# Designing a Nanobody Against an Archaeal ZPR1-Type Protein

The target is a zinc finger ZPR1-type domain-containing protein from Candidatus Marsarchaeota group 2.

Target sequence: MSSTYEALVLDEPCTRCNFPKIEMRRLVYMSPNEFEVLVFVCPNCGYHQSYIADLNSKKPVRYTIYINQQSDLNTLIYRSPQADIAIPELGLEVDHTGFTQAKITTVEGFLLEAKSQVDALFTKSEAEKFLAITEAALKGRLKFTFILDDESGASWVKARTGTNYEVEYQQNT

Starting nanobody, numbered sequentially rather than by an antibody scheme: QVQLVESGGGLVQVGGSLRLSCVVSGSTSSMNLIGWYRQAPGKRREMVADINKEGYKLYAGSVKGRFTISRDNAKKTSYLQMNNVKPEDTGVYYCRLLDGGDYWGQGTQVTVSS

Co-folded model of the target and the binder:
Amino acid sequence: MSSTYEALVLDEPCTRCNFPKIEMRRLVYMSPNEFEVLVFVCPNCGYHQSYIADLNSKKPVRYTIYINQQSDLNTLIYRSPQADIAIPELGLEVDHTGFTQAKITTVEGFLLEAKSQVDALFTKSEAEKFLAITEAALKGRLKFTFILDDESGASWVKARTGTNYEVEYQQNT
Amino acid sequence: QVQLVESGGGLVQVGGSLRLSCVVSGSTSSMNLIGWYRQAPGKRREMVADINKEGYKLYAGSVKGRFTISRDNAKKTSYLQMNNVKPEDTGVYYCRLLDGGDYWGQGTQVTVSS
Repeated sequence: MSSTYEALVLDEPCTRCNFPKIEMRRLVYMSPNEFEVLVFVCPNCGYHQSYIADLNSKKPVRYTIYINQQSDLNTLIYRSPQADIAIPELGLEVDHTGFTQAKITTVEGFLLEAKSQVDALFTKSEAEKFLAITEAALKGRLKFTFILDDESGASWVKARTGTNYEVEYQQNT
Repeated sequence: QVQLVESGGGLVQVGGSLRLSCVVSGSTSSMNLIGWYRQAPGKRREMVADINKEGYKLYAGSVKGRFTISRDNAKKTSYLQMNNVKPEDTGVYYCRLLDGGDYWGQGTQVTVSS
């Protein structure tokens, strides 16, 4: 993974302690996609905020991640606000309705969030099936396919050695 | 007061496609959980698909891969896209909203003919 780093001191006070100068740290990752992380840090109290921004103009993209063993669950995903996710073996689809900020998560982290969302509101027998099969998936007892579709093209996947995935780009017409 | 109005039902050939719409009026802005149920003659009403406000979707096994639920929060509308329909998809389709209360539409008939 290639990256660059820079830091600047800004004439802006900390929102927590009013120290008069905050530091902005900028990290730009060049692979697999260009994105930046901006971290605003107060050097006096340590309060910080971070933002992730995509630097590339992109074609629509589909990632297909094959989860065949438990270590594949550690695959890292940057999900843009335009990305939809499907896991056919779990009967799960998650469109980007209500998803307003990009997020970095693992496949495991995504499954844990999906369990929480379904458990909170879905009370019928299909929810019970989903919760049981997802638990099996989290324990490495079910092979599944994680599909991410992103019309903005800003999403990316970083897989560990030995994890299989595919990327497909679609034409913008 | 909350009202749900379905539209888009009708006659469709086996293997064809149909799109149902459900417009919610008089409700809160959240539409926590909205979905589609169906009832064939002589059978119990069954869940077809649900979608929550975060975009999480669950489908009945019998429609998985053929039907797609979606929602447009700005228009307070849910859609059910029915593709590759089968004779067993025939029935009355009801929109359901769980949002502080449990609300149902009047239903729209879908008939699949061969």

All structures and outcomes here are computed predictions, untested by experiment.

## Trial 1: L58Y/Y59S

Both edits fall in the binder's CDR2 loop. Leu58 rests against the target's Phe122, Ala127 and Phe130, while Tyr59 lies along target Glu93 and hydrogen-bonds to it.

L58Y/Y59S likely makes a far poorer binder than the starting sequence, which remains the parent. No reliable binding arrangement emerges. Tyrosine may crowd the hydrophobic site, or serine may give up too much contact, but the pair cannot separate these explanations.

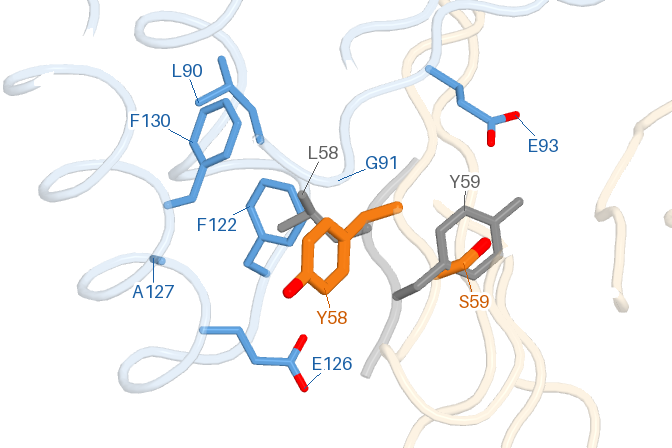
L58Y/Y59S near target Glu93, Phe122 and Phe130, with old side chains gray, new ones orange and target residues blue. The close-ups each come from a single predicted structure, whose polar contacts are dashed; a bond that most other predictions lack is treated as absent in the text.

## Trial 2: L58M

This edit changes only binder Leu58, the partner of target Phe122 and Phe130.

In predicted binding, the variant falls far below the parent sequence and is discarded. Its placement on the target is uncertain. Methionine is also hydrophobic, so the site probably depends on leucine's branched shape.

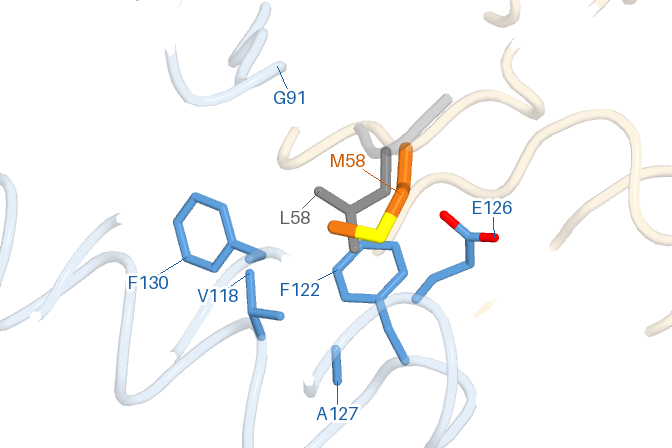
L58M beside target Val118, Phe122 and Phe130.

## Trial 3: D50G

Binder Asp50, in CDR2, sits against Phe122 in a target loop.

D50G is likely an improvement and enters the parent sequence. Gly50 only grazes Phe122, and binder Asn52 loses that contact, but framework Met47 now reaches the ring. Binder Tyr59 also gains a backbone hydrogen bond to target Gly91. Removing the side chain may let the binder settle differently.

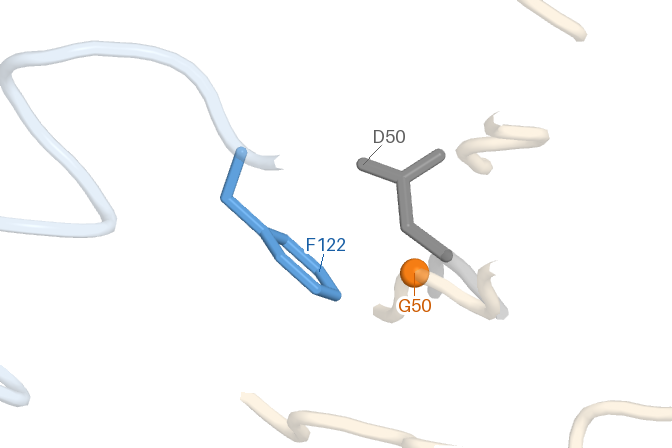
D50G beside target Phe122.

## Trial 4: Y56S

Binder Tyr56, in CDR2, lies between Val94 on a target strand and Ala114 and Gln117 on a target helix.

Y56S is predicted to weaken binding greatly, so tyrosine stays. The model cannot place the variant with confidence. Serine is presumably too small to span the space between strand and helix.

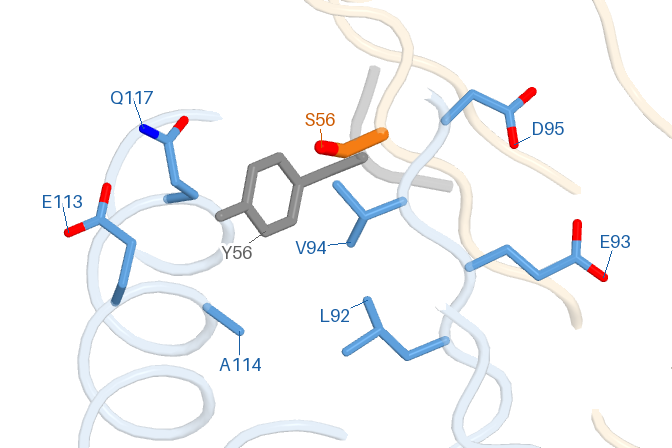
Y56S laid onto the parent's pose, near target Val94, Ala114 and Gln117.

## Trial 5: G55M/Y59F

Binder Gly55, in CDR2, forms a backbone hydrogen bond with target Asp95. Binder Tyr59 bonds to the target's Gly91 backbone and to Glu93, which it also lies against.

The pair is predicted to enhance affinity, and both edits are carried forward. Met55 keeps the backbone bond and adds packing against target Asp95 and Gly98. Phe59 loses the hydrogen bond to Glu93 but retains the other contacts. Added nonpolar contact may explain the gain, though neither edit is tested alone.

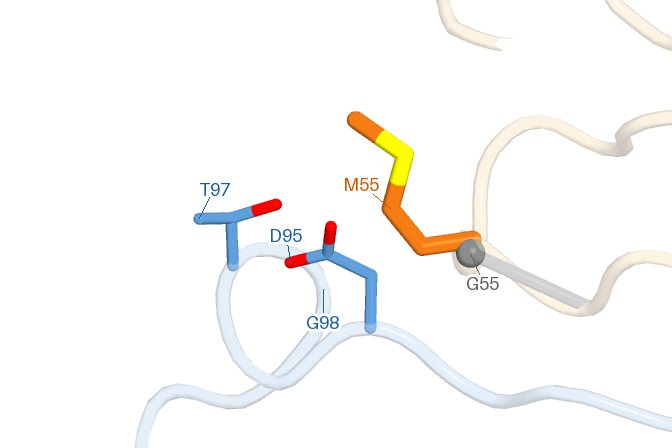
G55M beside target Asp95, Thr97 and Gly98.

## Trial 6: G50D

Binder Gly50 makes only glancing contact with target Phe122, and this edit restores the original aspartate.

Predicted binding improves relative to the parent sequence, so Asp50 is kept. It meets target Phe122 and Glu126, despite sharing the latter's charge. Binder Asn52 and Tyr56 gain contact with Phe122, and Glu54 with target Leu121, while Asn52 loses its hydrogen bond to target Gln117.

The opposite edit helped in trial 3, before Met55 and Phe59 were present. The preference at position 50 therefore seems to depend on the rest of the loop.

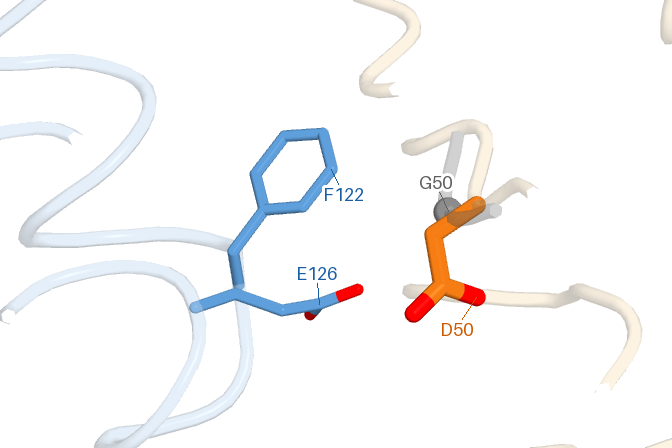
G50D beside target Phe122 and Glu126.

## Trial 7: E54D/Y56W

Binder Glu54, in CDR2, touches target Leu121. Binder Tyr56 contacts target Val94, Ala114, Gln117 and Phe122.

E54D/Y56W likely yields a better binder and becomes the parent sequence. Trp56 keeps the tyrosine's contacts and extends to target Leu92, Phe110 and Glu113. Asp54 trades Leu121 for a hydrogen bond to target Gln117, and binder Asn52 regains its own bond to that glutamine. The larger ring plausibly fills the groove better, but the new polar contacts could contribute too.

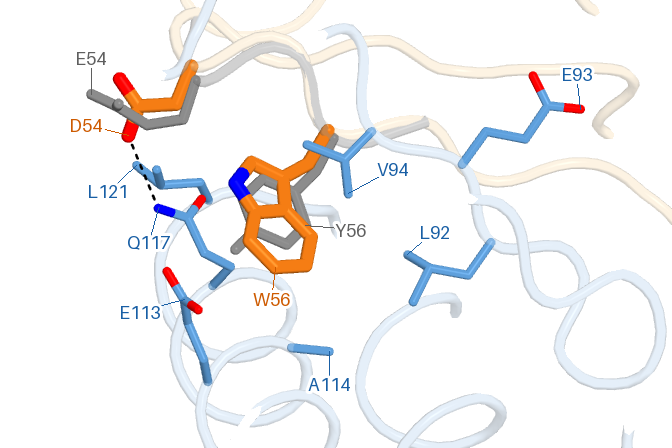
E54D/Y56W near target Leu92, Val94, Ala114, Gln117 and Leu121.

## Trial 8: D54T

Binder Asp54 hydrogen-bonds to Gln117 on the target helix.

The variant's predicted binding roughly matches that of the parent sequence, which is retained. Thr54 also bonds to Gln117, although binder Asn52 no longer does. A short polar side chain appears sufficient here, with or without a charge.

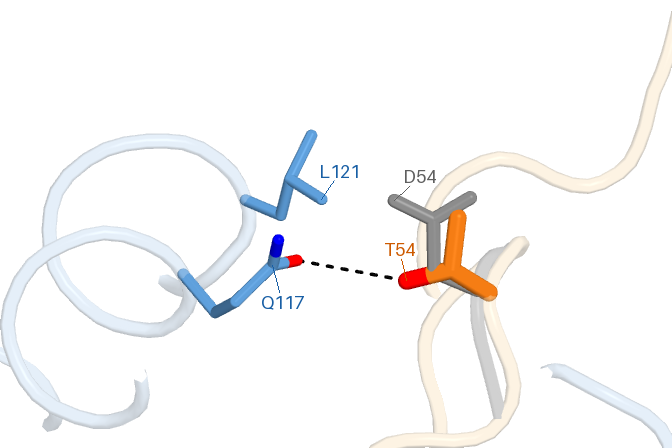
D54T beside target Gln117 and Leu121.

## Trial 9: L33F

Binder Leu33, in CDR1, leans on target Phe122.

L33F is likely a setback and is not kept. Phe33 contacts target Val118, Ala120 and Leu121 instead. Binder Asn52 gains a bond to the target's Gln117 backbone but loses Leu121, and binder Asp50 parts from target Glu126. The bulkier ring may disturb the fit around Phe122 by more than its new contacts repay.

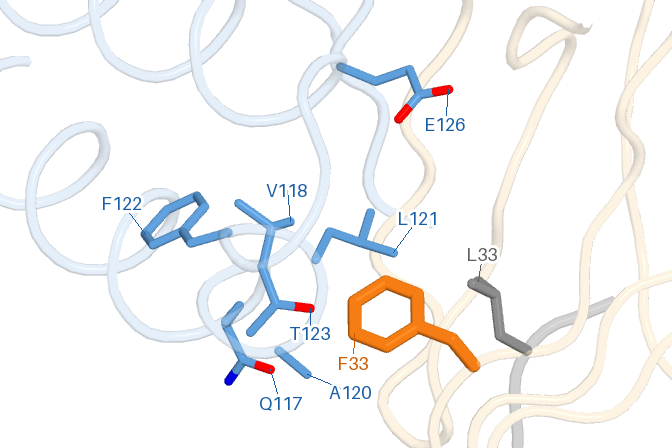
L33F near target Val118, Ala120, Leu121 and Phe122.

## Trial 10: D50E/L58I

Binder Asp50 touches target Phe122 and Glu126. Binder Leu58 now nestles among target Leu92, Val118, Phe122, Glu126 and Phe130.

D50E/L58I sharply weakens predicted binding, leaving the parent sequence in place. Glu50 adds a hydrogen bond to target Thr123, but Ile58 retains only Phe122, and binder Asp54 loses its bond to target Gln117. Isoleucine branches nearer the backbone than leucine and may fit the pocket poorly, though Glu50 could share responsibility.

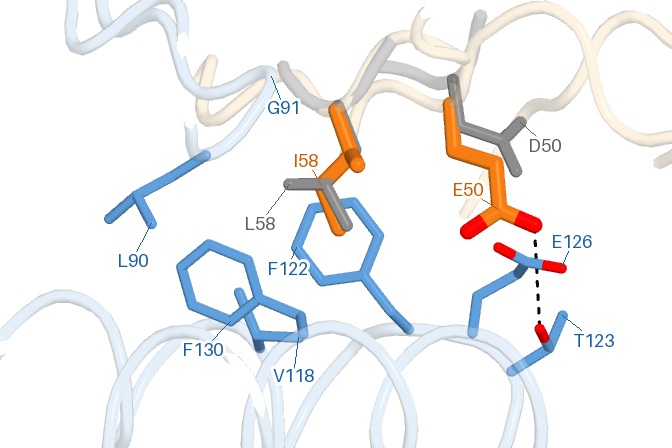
D50E/L58I near target Val118, Phe122, Thr123, Glu126 and Phe130.

## Trial 11: L33Q/L58N

Binder Leu33 and Leu58 both contact target Phe122, with Leu58 also occupying the neighboring pocket.

This pair is predicted to reduce affinity severely and is dropped. No dependable complex is modelled. Burying polar amides against hydrophobic surfaces is generally costly, and either edit could be responsible.

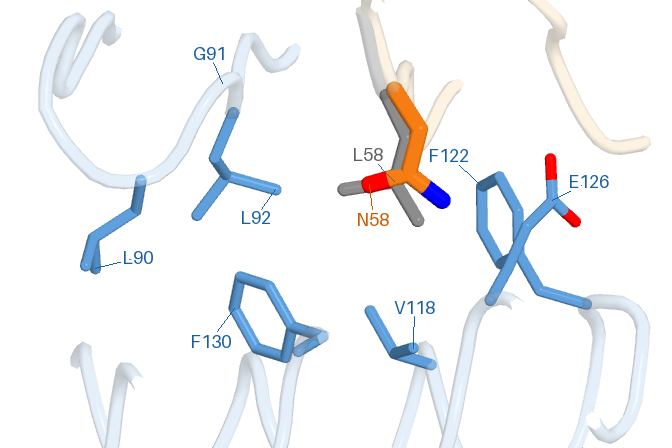
L58N laid onto the parent's pose, near target Leu92, Val118, Phe122 and Phe130.

## Trial 12: D54P

The edit replaces binder Asp54, a hydrogen-bond partner of target Gln117.

Predicted binding is much weaker than for the parent sequence, so Asp54 stays. The variant finds no convincing position on the target. Proline's side chain cannot hydrogen-bond, but Glu54 also lacked this bond and still docked. Distortion of the CDR2 backbone is thus the likelier cause.

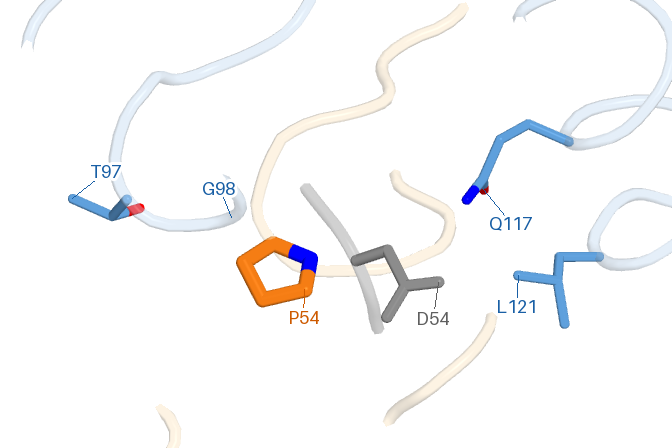
D54P laid onto the parent's pose, near target Gln117 and Leu121.

## Trial 13: L58V

Binder Leu58 reaches target Leu92, Val118 and Phe130, alongside Phe122 and Glu126.

L58V likely gives a far poorer binder than the parent sequence and is set aside. Val58 touches only target Leu121 and Phe122, and binder Asp54 loses its bond to target Gln117. Valine is probably too short, which, together with the methionine result, suggests that both reach and shape matter.

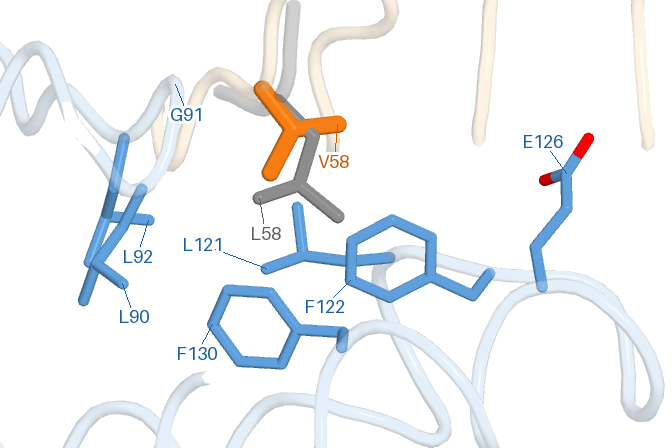
L58V near target Leu92, Leu121, Phe122 and Phe130.

## Trial 14: K53Y

Binder Lys53, in CDR2, rests on Leu121 of the target helix.

The variant underperforms the parent sequence in predicted binding, so lysine remains. Tyr53 makes no consistent contact with the target. Lysine's flexible hydrocarbon stem may lie against Leu121 in a way that a rigid ring cannot.

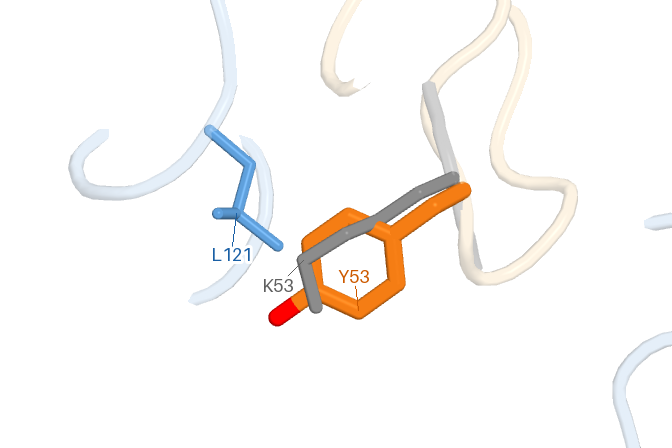
K53Y beside target Leu121.

## Trial 15: M55D/W56Y

Binder Met55 contacts target Asp95 and Gly98, and binder Trp56 fills the groove between strand and helix.

M55D/W56Y is likely a major setback and is not adopted. Its docking is unresolved. Tyr56 was compatible with earlier complexes, which casts suspicion on placing Asp55 beside the like-charged target Asp95. The smaller ring may add to the loss.

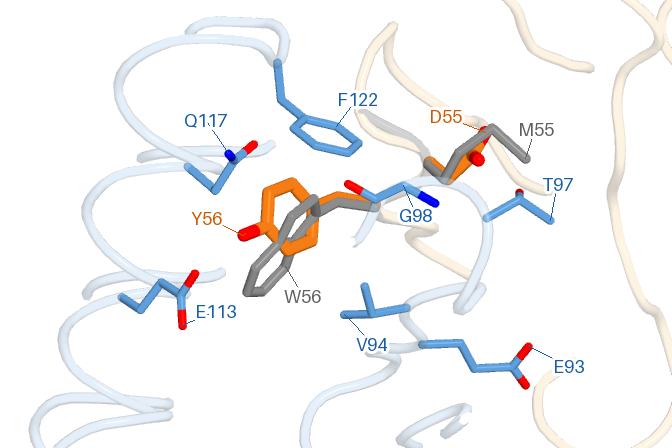
M55D/W56Y laid onto the parent's pose, near target Val94, Gly98, Gln117 and Phe122.

## Trial 16: D50I/F59K

Binder Asp50 meets target Phe122 and Glu126. Binder Phe59 lies along target Glu93 and bonds to the Gly91 backbone.

D50I/F59K is expected to weaken binding greatly, and the parent sequence stands. No trustworthy arrangement appears, even though the edits remove a like-charge pairing and offer Glu93 a positive partner. Crowding by isoleucine or loss of the aromatic ring could be the cause, but no contacts are available to decide.

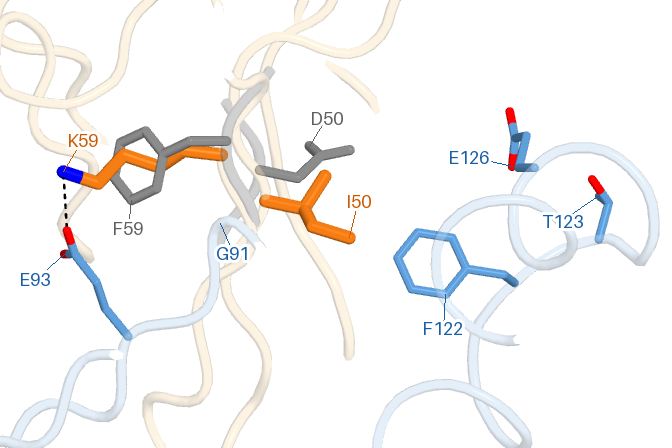
D50I/F59K near target Gly91, Glu93, Phe122 and Glu126.

## What the target wants

The best design is that of trial 7, carrying E54D/G55M/Y56W/Y59F with the original Asp50. It has a confidently modelled interface and is predicted to bind far better than the starting nanobody.

Final sequence: QVQLVESGGGLVQVGGSLRLSCVVSGSTSSMNLIGWYRQAPGKRREMVADINKDMWKLFAGSVKGRFTISRDNAKKTSYLQMNNVKPEDTGVYYCRLLDGGDYWGQGTQVTVSS

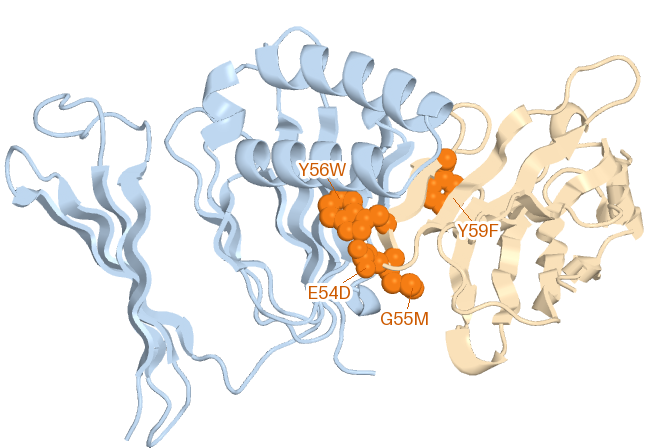
The final complex, with the target pale blue, the binder pale orange and side chains that differ from the start as orange spheres.

CDR2 carries most of the interface. The predictions favor a large aromatic at binder position 56, tryptophan in the best design, between the target's strand and helix. They favor leucine specifically at 58, against target Phe122 and Phe130, with binder Leu33 also covering Phe122.

Binder Met55, Lys57 and Phe59 form backbone hydrogen bonds with target Asp95, Glu93 and Gly91, respectively, and Lys57 adds a salt bridge to Asp95. Target Gln117 is well served by binder Asn52 and a short polar residue at 54, while target Leu121 suits binder Lys53. Aspartate is preferred to glycine at 50 once Met55 and Phe59 are present.

The predictions argue against replacing Leu58, shrinking position 56 to serine, putting proline at 54, or introducing the aromatic rings tried at 33 and 53. An acid at 55 and loss of the ring at 59 also look unfavorable, although both were tried only alongside other edits.